Student: The target is a bacterial cation transporter.

Target sequence: MVFYRIKHHVPGRIKIEVPFIKGLSISALKELPPIPMPAGIKDVRPNPLTGSVVITYNHKDIDIVKYLEDIAFHLTTQNLMGTAGKIG

Starting binder: SDYDGNYPTEDDELTEEEAKDVLEQLKTKFTPLADATLDGKTAQAFRDKDENYYYFYEDNGKYYLRMSIYKGPNYRPLFFYRADQ

Backbone model:
């Protein structure tokens, strides 16, 4: 299961593609469970029209790839990525 | 050198293909508003049913989208929260 793909990355700024947010309304985005923003994360800007997320961060304070993998693992263990609850 | 926080990251840079799709979505799904001026550039403006604002503009042959879907400085986007607040 692919939760995201890195589209562009320089130290301090990463753009990822997150397919499951594409086409969501702002209301639907607001209903997603919160995700931690540790101190090294400066800003997270989702774009539901393209399915992209741009994250700015302090390159020296956080390993951004590790952070993204931890988020993806956390979402998988909570079944937040889909309709896992619809069948029971 | 490192990104030091002065990089303009508020606007999403779009490929030409993304820009075409985004602008079509804005025009078909949202309410068009009068054009806005952003730092001297003319932007097409739109509003969704929940009062979120979207600005689409071209600069030096590149396309950009600005969304005012979050308010307050230093606040996280809609689905990311600072756990220590």
């Amino acid at each position: 299961m692919v939760f995201y793909r890195i589209k562009h990355h320089v130290p301090g700024r990463i753009k990822i593609e997150v397919p499951f947010i594409k086409g969501l309304s702002i209301s639907a985005l607001k209903e997603l469970p919160p995700i931690p923003m540790p101190a090294g994360i400066k800003d997270v800007r989702p774009n539901p029209l393209t399915g992209s997320v741009v994250i700015t961060y302090n390159h020296k304070d956080i390993d951004i790839v590790k952070y993204l993998e931890d988020i993806a693992f956390h979402l998988t263990t909570q079944n937040l990525m889909g309709t896992a609850g619809k069948i029971g | 050198s490192d990104y030091d926080g002065n990089y303009p990251t508020e606007d999403d840079e779009l490929t030409e293909e993304e820009a075409k799709d985004v602008l079509e979505q804005l025009k078909t799904k949202f309410t068009p508003l009068a054009d806005a001026t952003l730092d001297g550039k003319t932007a097409q403006a739109f509003r969704d049913k929940d009062e979120n604002y979207y600005y689409f503009y071209e600069d030096n042959g590149k396309y950009y989208l600005r969304m005012s879907i979050y308010k307050g400085p230093n606040y996280r986007p809609l689905f990311f929260y600072r756990a220590d607040q």

All structures and binding effects here are computed rather than measured.

What does phenylalanine in place of the binder's Met67 do?

Tutor: It is predicted to weaken binding, so the starting design remains the incumbent, our best so far. From its strand, Met67 rests against the target's Asn47 and Pro48. The ring keeps these and also reaches target Ile26 and Pro46, so the contacts don't explain the setback.

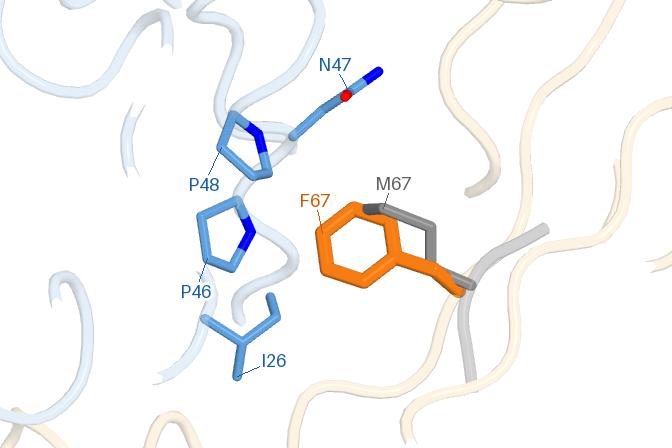
Phenylalanine (orange) in place of Met67 (gray), with target Ile26, Pro46, Asn47 and Pro48 in blue. Only one of the repeated predictions is pictured each time, with dashes for its possible hydrogen bonds; only those that persist from model to model count as bonds in the text.

Student: How about serine in place of Asp2 and arginine in place of Leu14?

Tutor: That mutant badly underperforms in silico, with no reliable binding arrangement. Both positions are in loops: Asp2 has no lasting contact here, while Leu14 grazes the target's Asn47 and Thr50. A long, charged arginine may fit poorly there, but the swaps can't be separated.

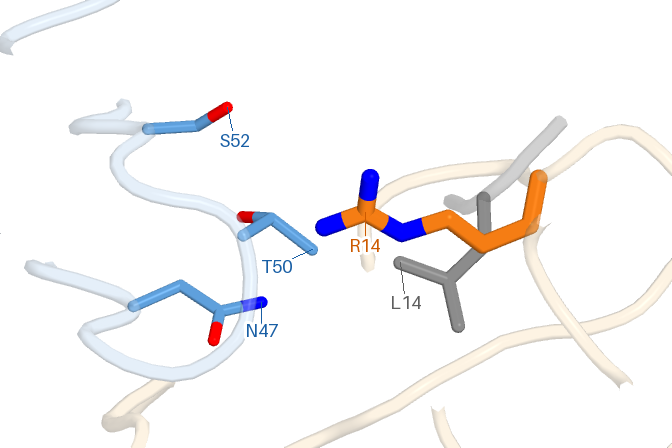
Arginine in place of Leu14, overlaid on the earlier pose, near target Asn47, Thr50 and Ser52.

Student: And asparagine in place of Asp21?

Tutor: It is predicted to diminish binding. Asp21, on the binder's helix, forms a salt bridge with the target's Lys22. Asparagine has a similar shape without the charge, but the mutant can't be placed confidently, so the cause is uncertain.

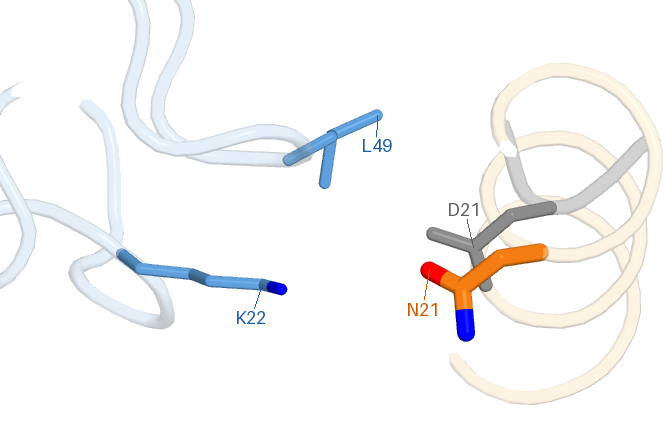
Asparagine in place of Asp21, beside target Lys22 and Leu49.

Student: What about tyrosine in place of Glu10?

Tutor: This mutant is predicted to bind far more tightly and becomes the incumbent. Glu10, on the first strand, only brushes the target's Arg45. Tyrosine lies against Arg45 and neighboring Pro46 and hydrogen-bonds to that proline's backbone. A broad ring with a polar tip apparently suits this patch better than an opposite charge.

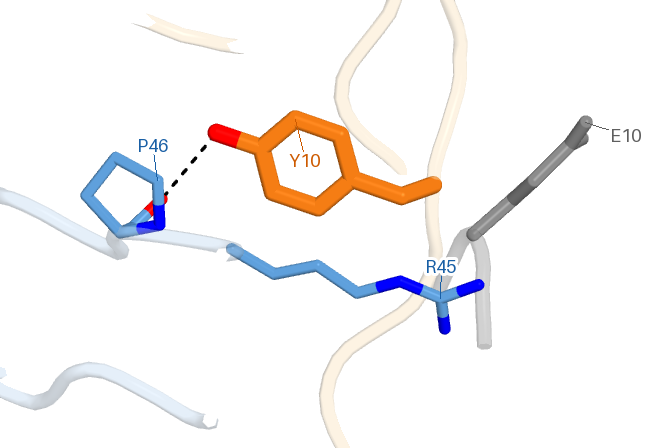
Tyrosine in place of Glu10 by target Arg45 and Pro46, with the old binder overlaid on the new pose.

Student: Suppose we have lysine in place of Asp21, valine in place of Gln25 and isoleucine in place of Arg82?

Tutor: Together they are predicted to destabilize the complex greatly, and no trustworthy pose emerges. In the incumbent, helix residue Gln25 touches the target's Leu49 and bonds to its backbone, while loop residue Arg82 bonds to the target backbone at Met37, Pro38 and Ile41. Valine and isoleucine side chains can't form hydrogen bonds, and lysine could repel target Lys22. Any of these might contribute.

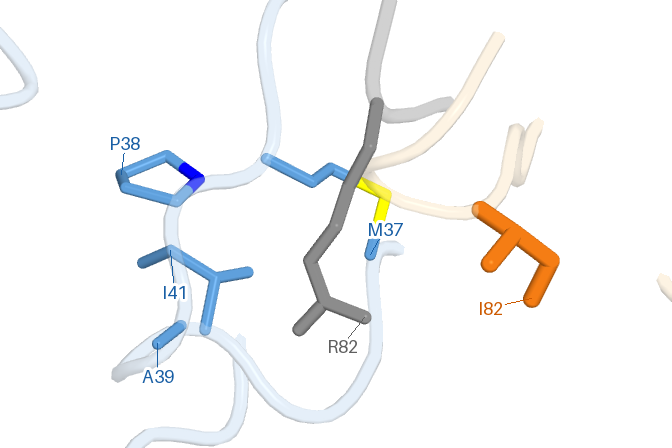
Isoleucine in place of Arg82, overlaid on the earlier pose, near target Met37, Pro38, Ala39 and Ile41.

Student: Leucine in place of Pro8, with serine in place of Leu78?

Tutor: The pair is predicted to boost binding, and both swaps carry forward. Loop residue Leu78 only skims the target's Pro46, whereas serine bonds to the backbone of target Leu32 and meets Pro34. That may outweigh the binder's Phe80 and Tyr81 losing hold of target Ile35. Position 8 has no steady contact either way, though removing proline could help its strand.

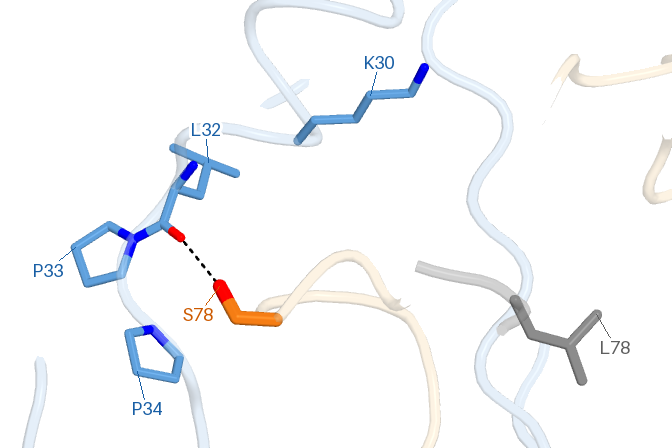
Serine in place of Leu78 near target Lys30, Leu32 and Pro34, with the old binder overlaid on the new pose.

Student: What follows from leucine in place of Glu13 and arginine in place of Glu18?

Tutor: The mutant is predicted to bind much more weakly and has no dependable pose. Strand residue Glu13 bonds through its backbone to the target's Lys15, and helix residue Glu18 pairs with target Lys7. Removing acids and adding a positive charge near these lysines plausibly spoils the electrostatic match.

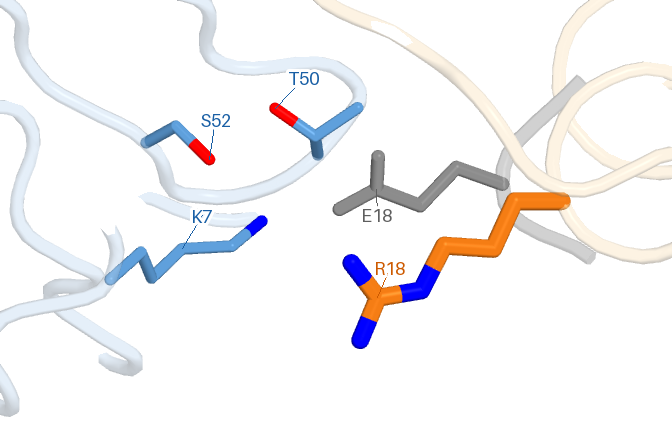
Arginine in place of Glu18, overlaid on the earlier pose, near target Lys7, Thr50 and Ser52.

Student: And serine in place of Asp21, proline in place of Ser78 and phenylalanine in place of Gln85?

Tutor: Predicted binding is about the same, so the incumbent stays. The salt bridge to target Lys22 and the hydrogen bond to target Leu32 disappear, while position 85 engages nothing before or after. The contacts don't explain this tolerance, but Asp21's charge is evidently dispensable in this combination.

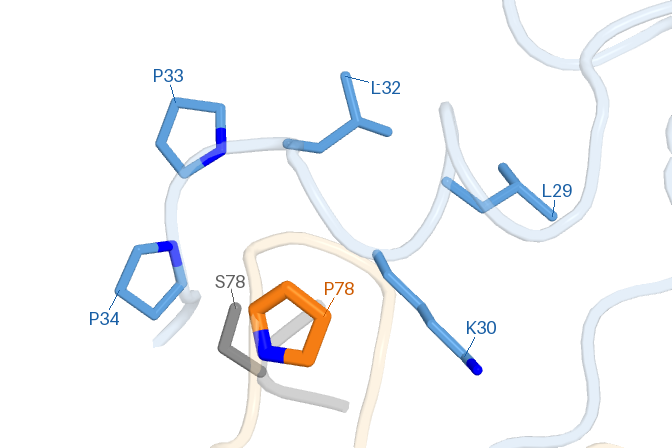
Proline in place of Ser78, near target Leu29, Leu32 and Pro34.

Student: What about serine in place of Asp12 and glutamate in place of Asp48?

Tutor: They make little difference in silico and aren't kept. On the first strand, serine still touches the target's Asn47 but loses the hydrogen bond to it and the salt bridge to target Lys15. The binder's Glu18 and Asp21 lose their bridges too. On the third strand, the longer Glu48 bonds to target Ser25, Ser27 and the Ile26 backbone, which may compensate.

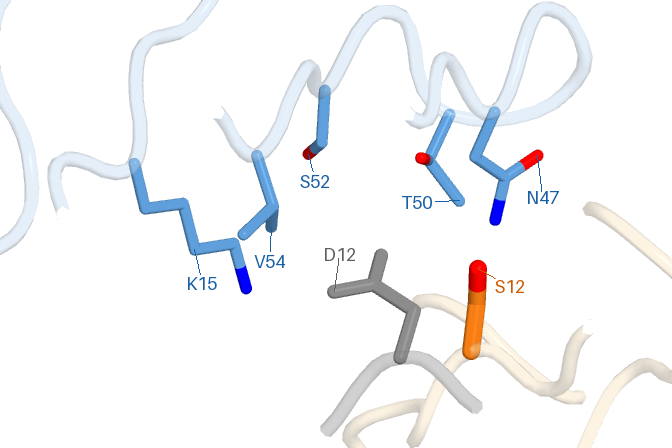
Serine in place of Asp12, near target Lys15, Asn47 and Ser52.

Student: Glutamine in place of Ile69, with phenylalanine in place of Gln85?

Tutor: This mutant underperforms in silico. Strand residue Ile69 sits against the target's Ile26, while glutamine only grazes target Lys30, and the binder shifts. Position 85 again has no steady partner, so losing the hydrophobic contact is the likelier cause, though it isn't isolated.

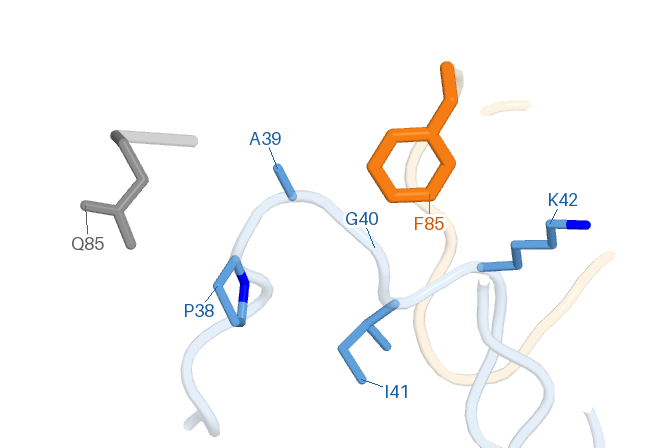
Phenylalanine in place of Gln85 near target Pro38 through Lys42, with the old binder overlaid on the new pose.

Student: How do glutamine in place of Asp50, tryptophan in place of Asn52 and tyrosine in place of Phe79 fare?

Tutor: They are predicted to weaken binding sharply. In the loops, Gln50 loses aspartate's hydrogen bond to target Ser27, and Tyr79 gives up phenylalanine's contact with target Leu32 and Ile35. Strand residue Trp52 keeps target Ile26 and adds Lys30, but the binder moves and its Ile69 disengages. Tryptophan's bulk, or a hydroxyl near greasy side chains, could be responsible.

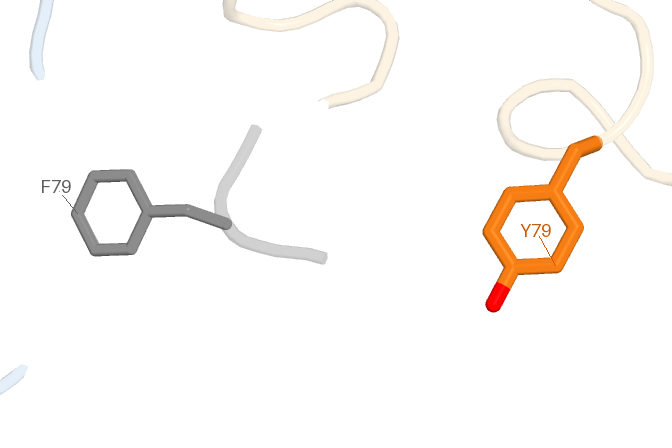
Tyrosine in place of Phe79, with the old binder overlaid on the new pose and no target residue close enough to draw.

Student: And aspartate in place of Glu13, with histidine in place of Tyr54?

Tutor: Predicted binding hardly changes, and neither is kept. Asp13 retains the backbone bond and adds salt bridges to the target's Arg13 and Lys15. Either ring at strand position 54 only skims target Ile26 and Leu49. The new bridges may gain little because water competes for charged groups.

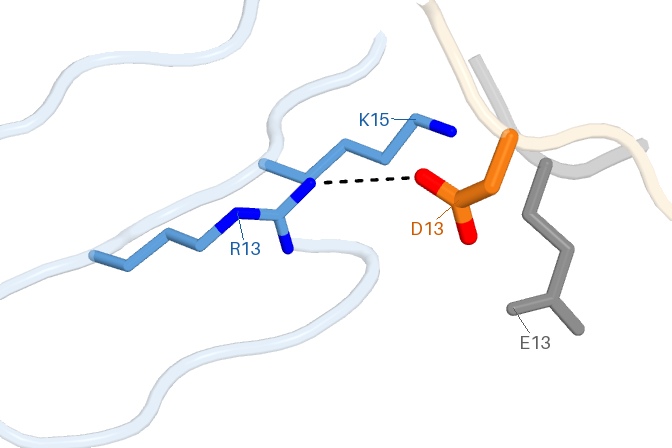
Aspartate in place of Glu13, beside target Arg13 and Lys15.

Student: Lysine in place of Tyr53?

Tutor: It is level with the incumbent in silico and isn't adopted. Neither residue at this strand position steadily touches the target. Elsewhere, the binder's Arg82 pairs with target Asp43 but also approaches the like-charged Arg45, effects that may cancel.

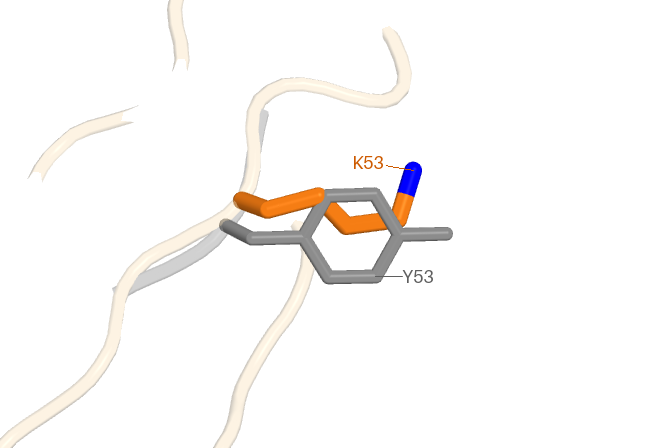
Lysine in place of Tyr53, with no target residue close enough to draw.

Student: What about aspartate in place of Asn6, leucine in place of Lys71 and leucine in place of Phe79?

Tutor: These loop swaps are predicted to strengthen binding, and all join the incumbent. Leu79 settles against the target's Leu29 instead of Leu32 and Ile35, Leu71 brushes target Lys30, and Asp6 has no steady partner. The binder's Leu8 now meets target Arg45, its Tyr75 bonds to the backbone of target Lys30, and its Ser78 switches to that of target Ile35. The loop may seat better, but no single swap can take the credit.

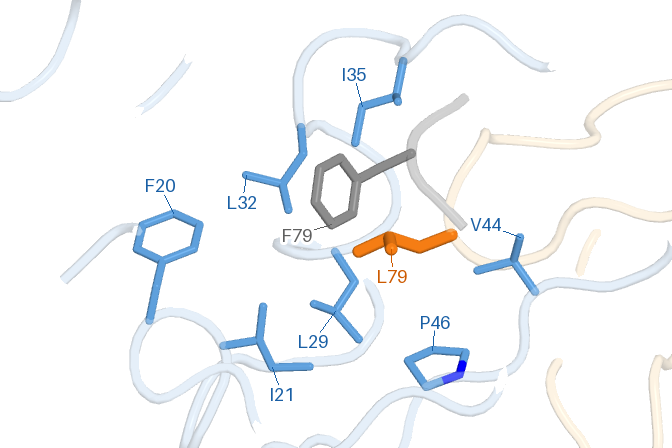
Leucine in place of Phe79, among target residues including Leu29, Leu32 and Ile35.

Student: Asparagine in place of Glu18, with tyrosine in place of Leu65?

Tutor: That is predicted to diminish binding greatly. Asn18 still touches the target's Thr50 but loses the salt bridge to Lys7. Strand residue Tyr65 makes fuller contact with target Asn47 and Leu49, yet the binder's Tyr75 releases target Lys30. Lost charge, added bulk or both may be at fault.

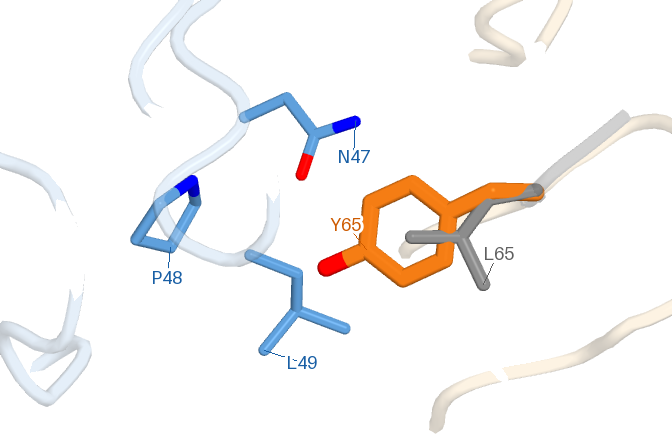
Tyrosine in place of Leu65, beside target Asn47, Pro48 and Leu49.

Student: And tyrosine in place of Asp2?

Tutor: It is predicted to destabilize the complex. In this incumbent, Asp2 forms a salt bridge with the target's Arg45. Tyrosine finds no lasting contact, and the binder's Leu8 also leaves that arginine, suggesting the acid helps hold this end in place.

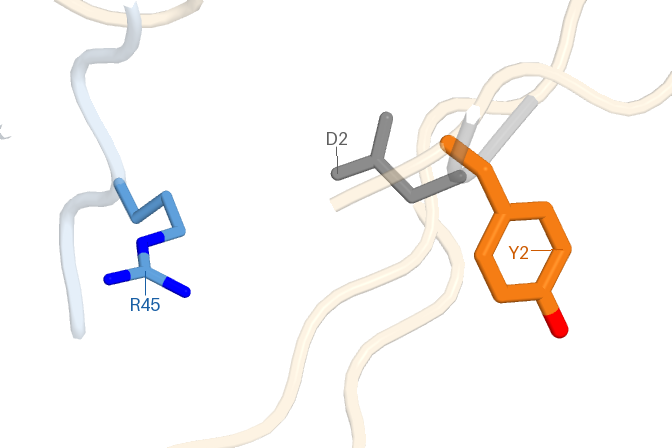
Tyrosine in place of Asp2, near target Arg45.

Student: What does tryptophan in place of Tyr81 do?

Tutor: Predicted binding is essentially unchanged, so tyrosine stays. In this loop, tryptophan loses contact with the target's Ile41 and Lys42 but still covers Met37 and Val44. Its backbone bonds to target Val44 and Arg45 also survive, which may explain why either ring serves.

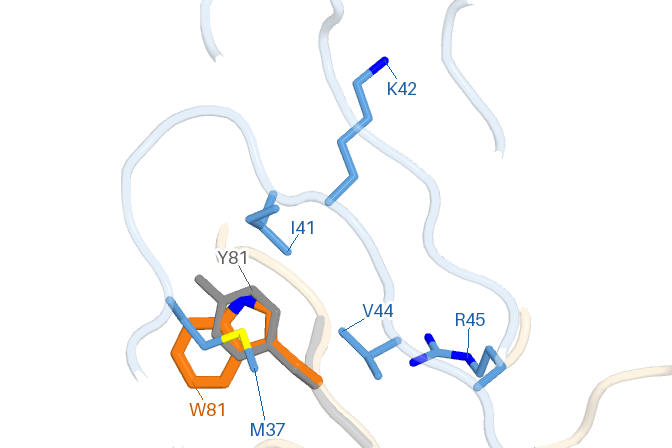
Tryptophan in place of Tyr81, near target Met37, Ile41, Lys42, Val44 and Arg45.

Student: Which design is best overall?

Tutor: The incumbent carrying Asp6, Leu8, Tyr10, Leu71, Ser78 and Leu79, which far outperforms the start in silico.

Final binder: SDYDGDYLTYDDELTEEEAKDVLEQLKTKFTPLADATLDGKTAQAFRDKDENYYYFYEDNGKYYLRMSIYLGPNYRPSLFYRADQ

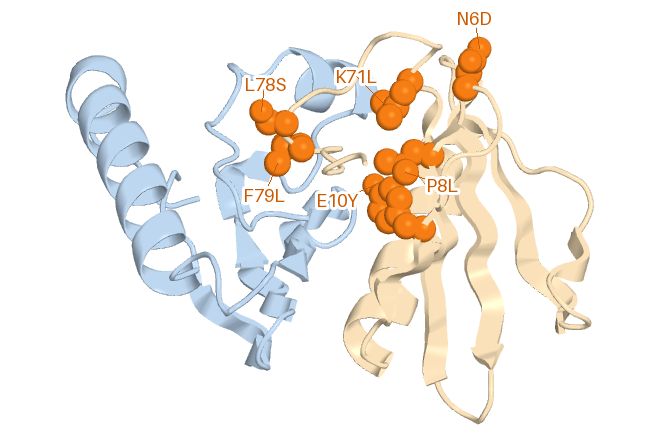
The final complex, with the target pale blue, the binder pale orange and side chains that differ from the start as orange spheres.

Student: So what does this target want from a binder?

Tutor: Most clearly, the predictions favor tyrosine at binder position 10, packing and hydrogen-bonding at the target's Arg45 and Pro46. They also favor acids facing its basic residues: binder Asp2 toward Arg45 and, judging from combined swaps, Glu18 toward Lys7. Binder Asp12 and Asp21 pair with target Lys15 and Lys22, though each can become serine alongside other swaps.

Nonpolar contacts carry much of the remaining modelled interface. The binder's Val22 and Leu26 meet target Leu49, while its Ile69, Leu79 and Phe80 cover the patch around target Ile26 and Leu29. An aromatic residue at binder position 81 lies on target Met37 and Val44, and the binder's Gln25, Tyr75, Ser78, Tyr81 and Ala83 hydrogen-bond to the target's backbone.

The predictions disfavor phenylalanine at binder position 67, asparagine at 21 and tyrosine at 2. They also argue against combinations that put positive charge at 14, 18 or 21, make 69 or 79 more polar, or add bulk at 52 or 65. Extra contact alone doesn't ensure tighter predicted binding.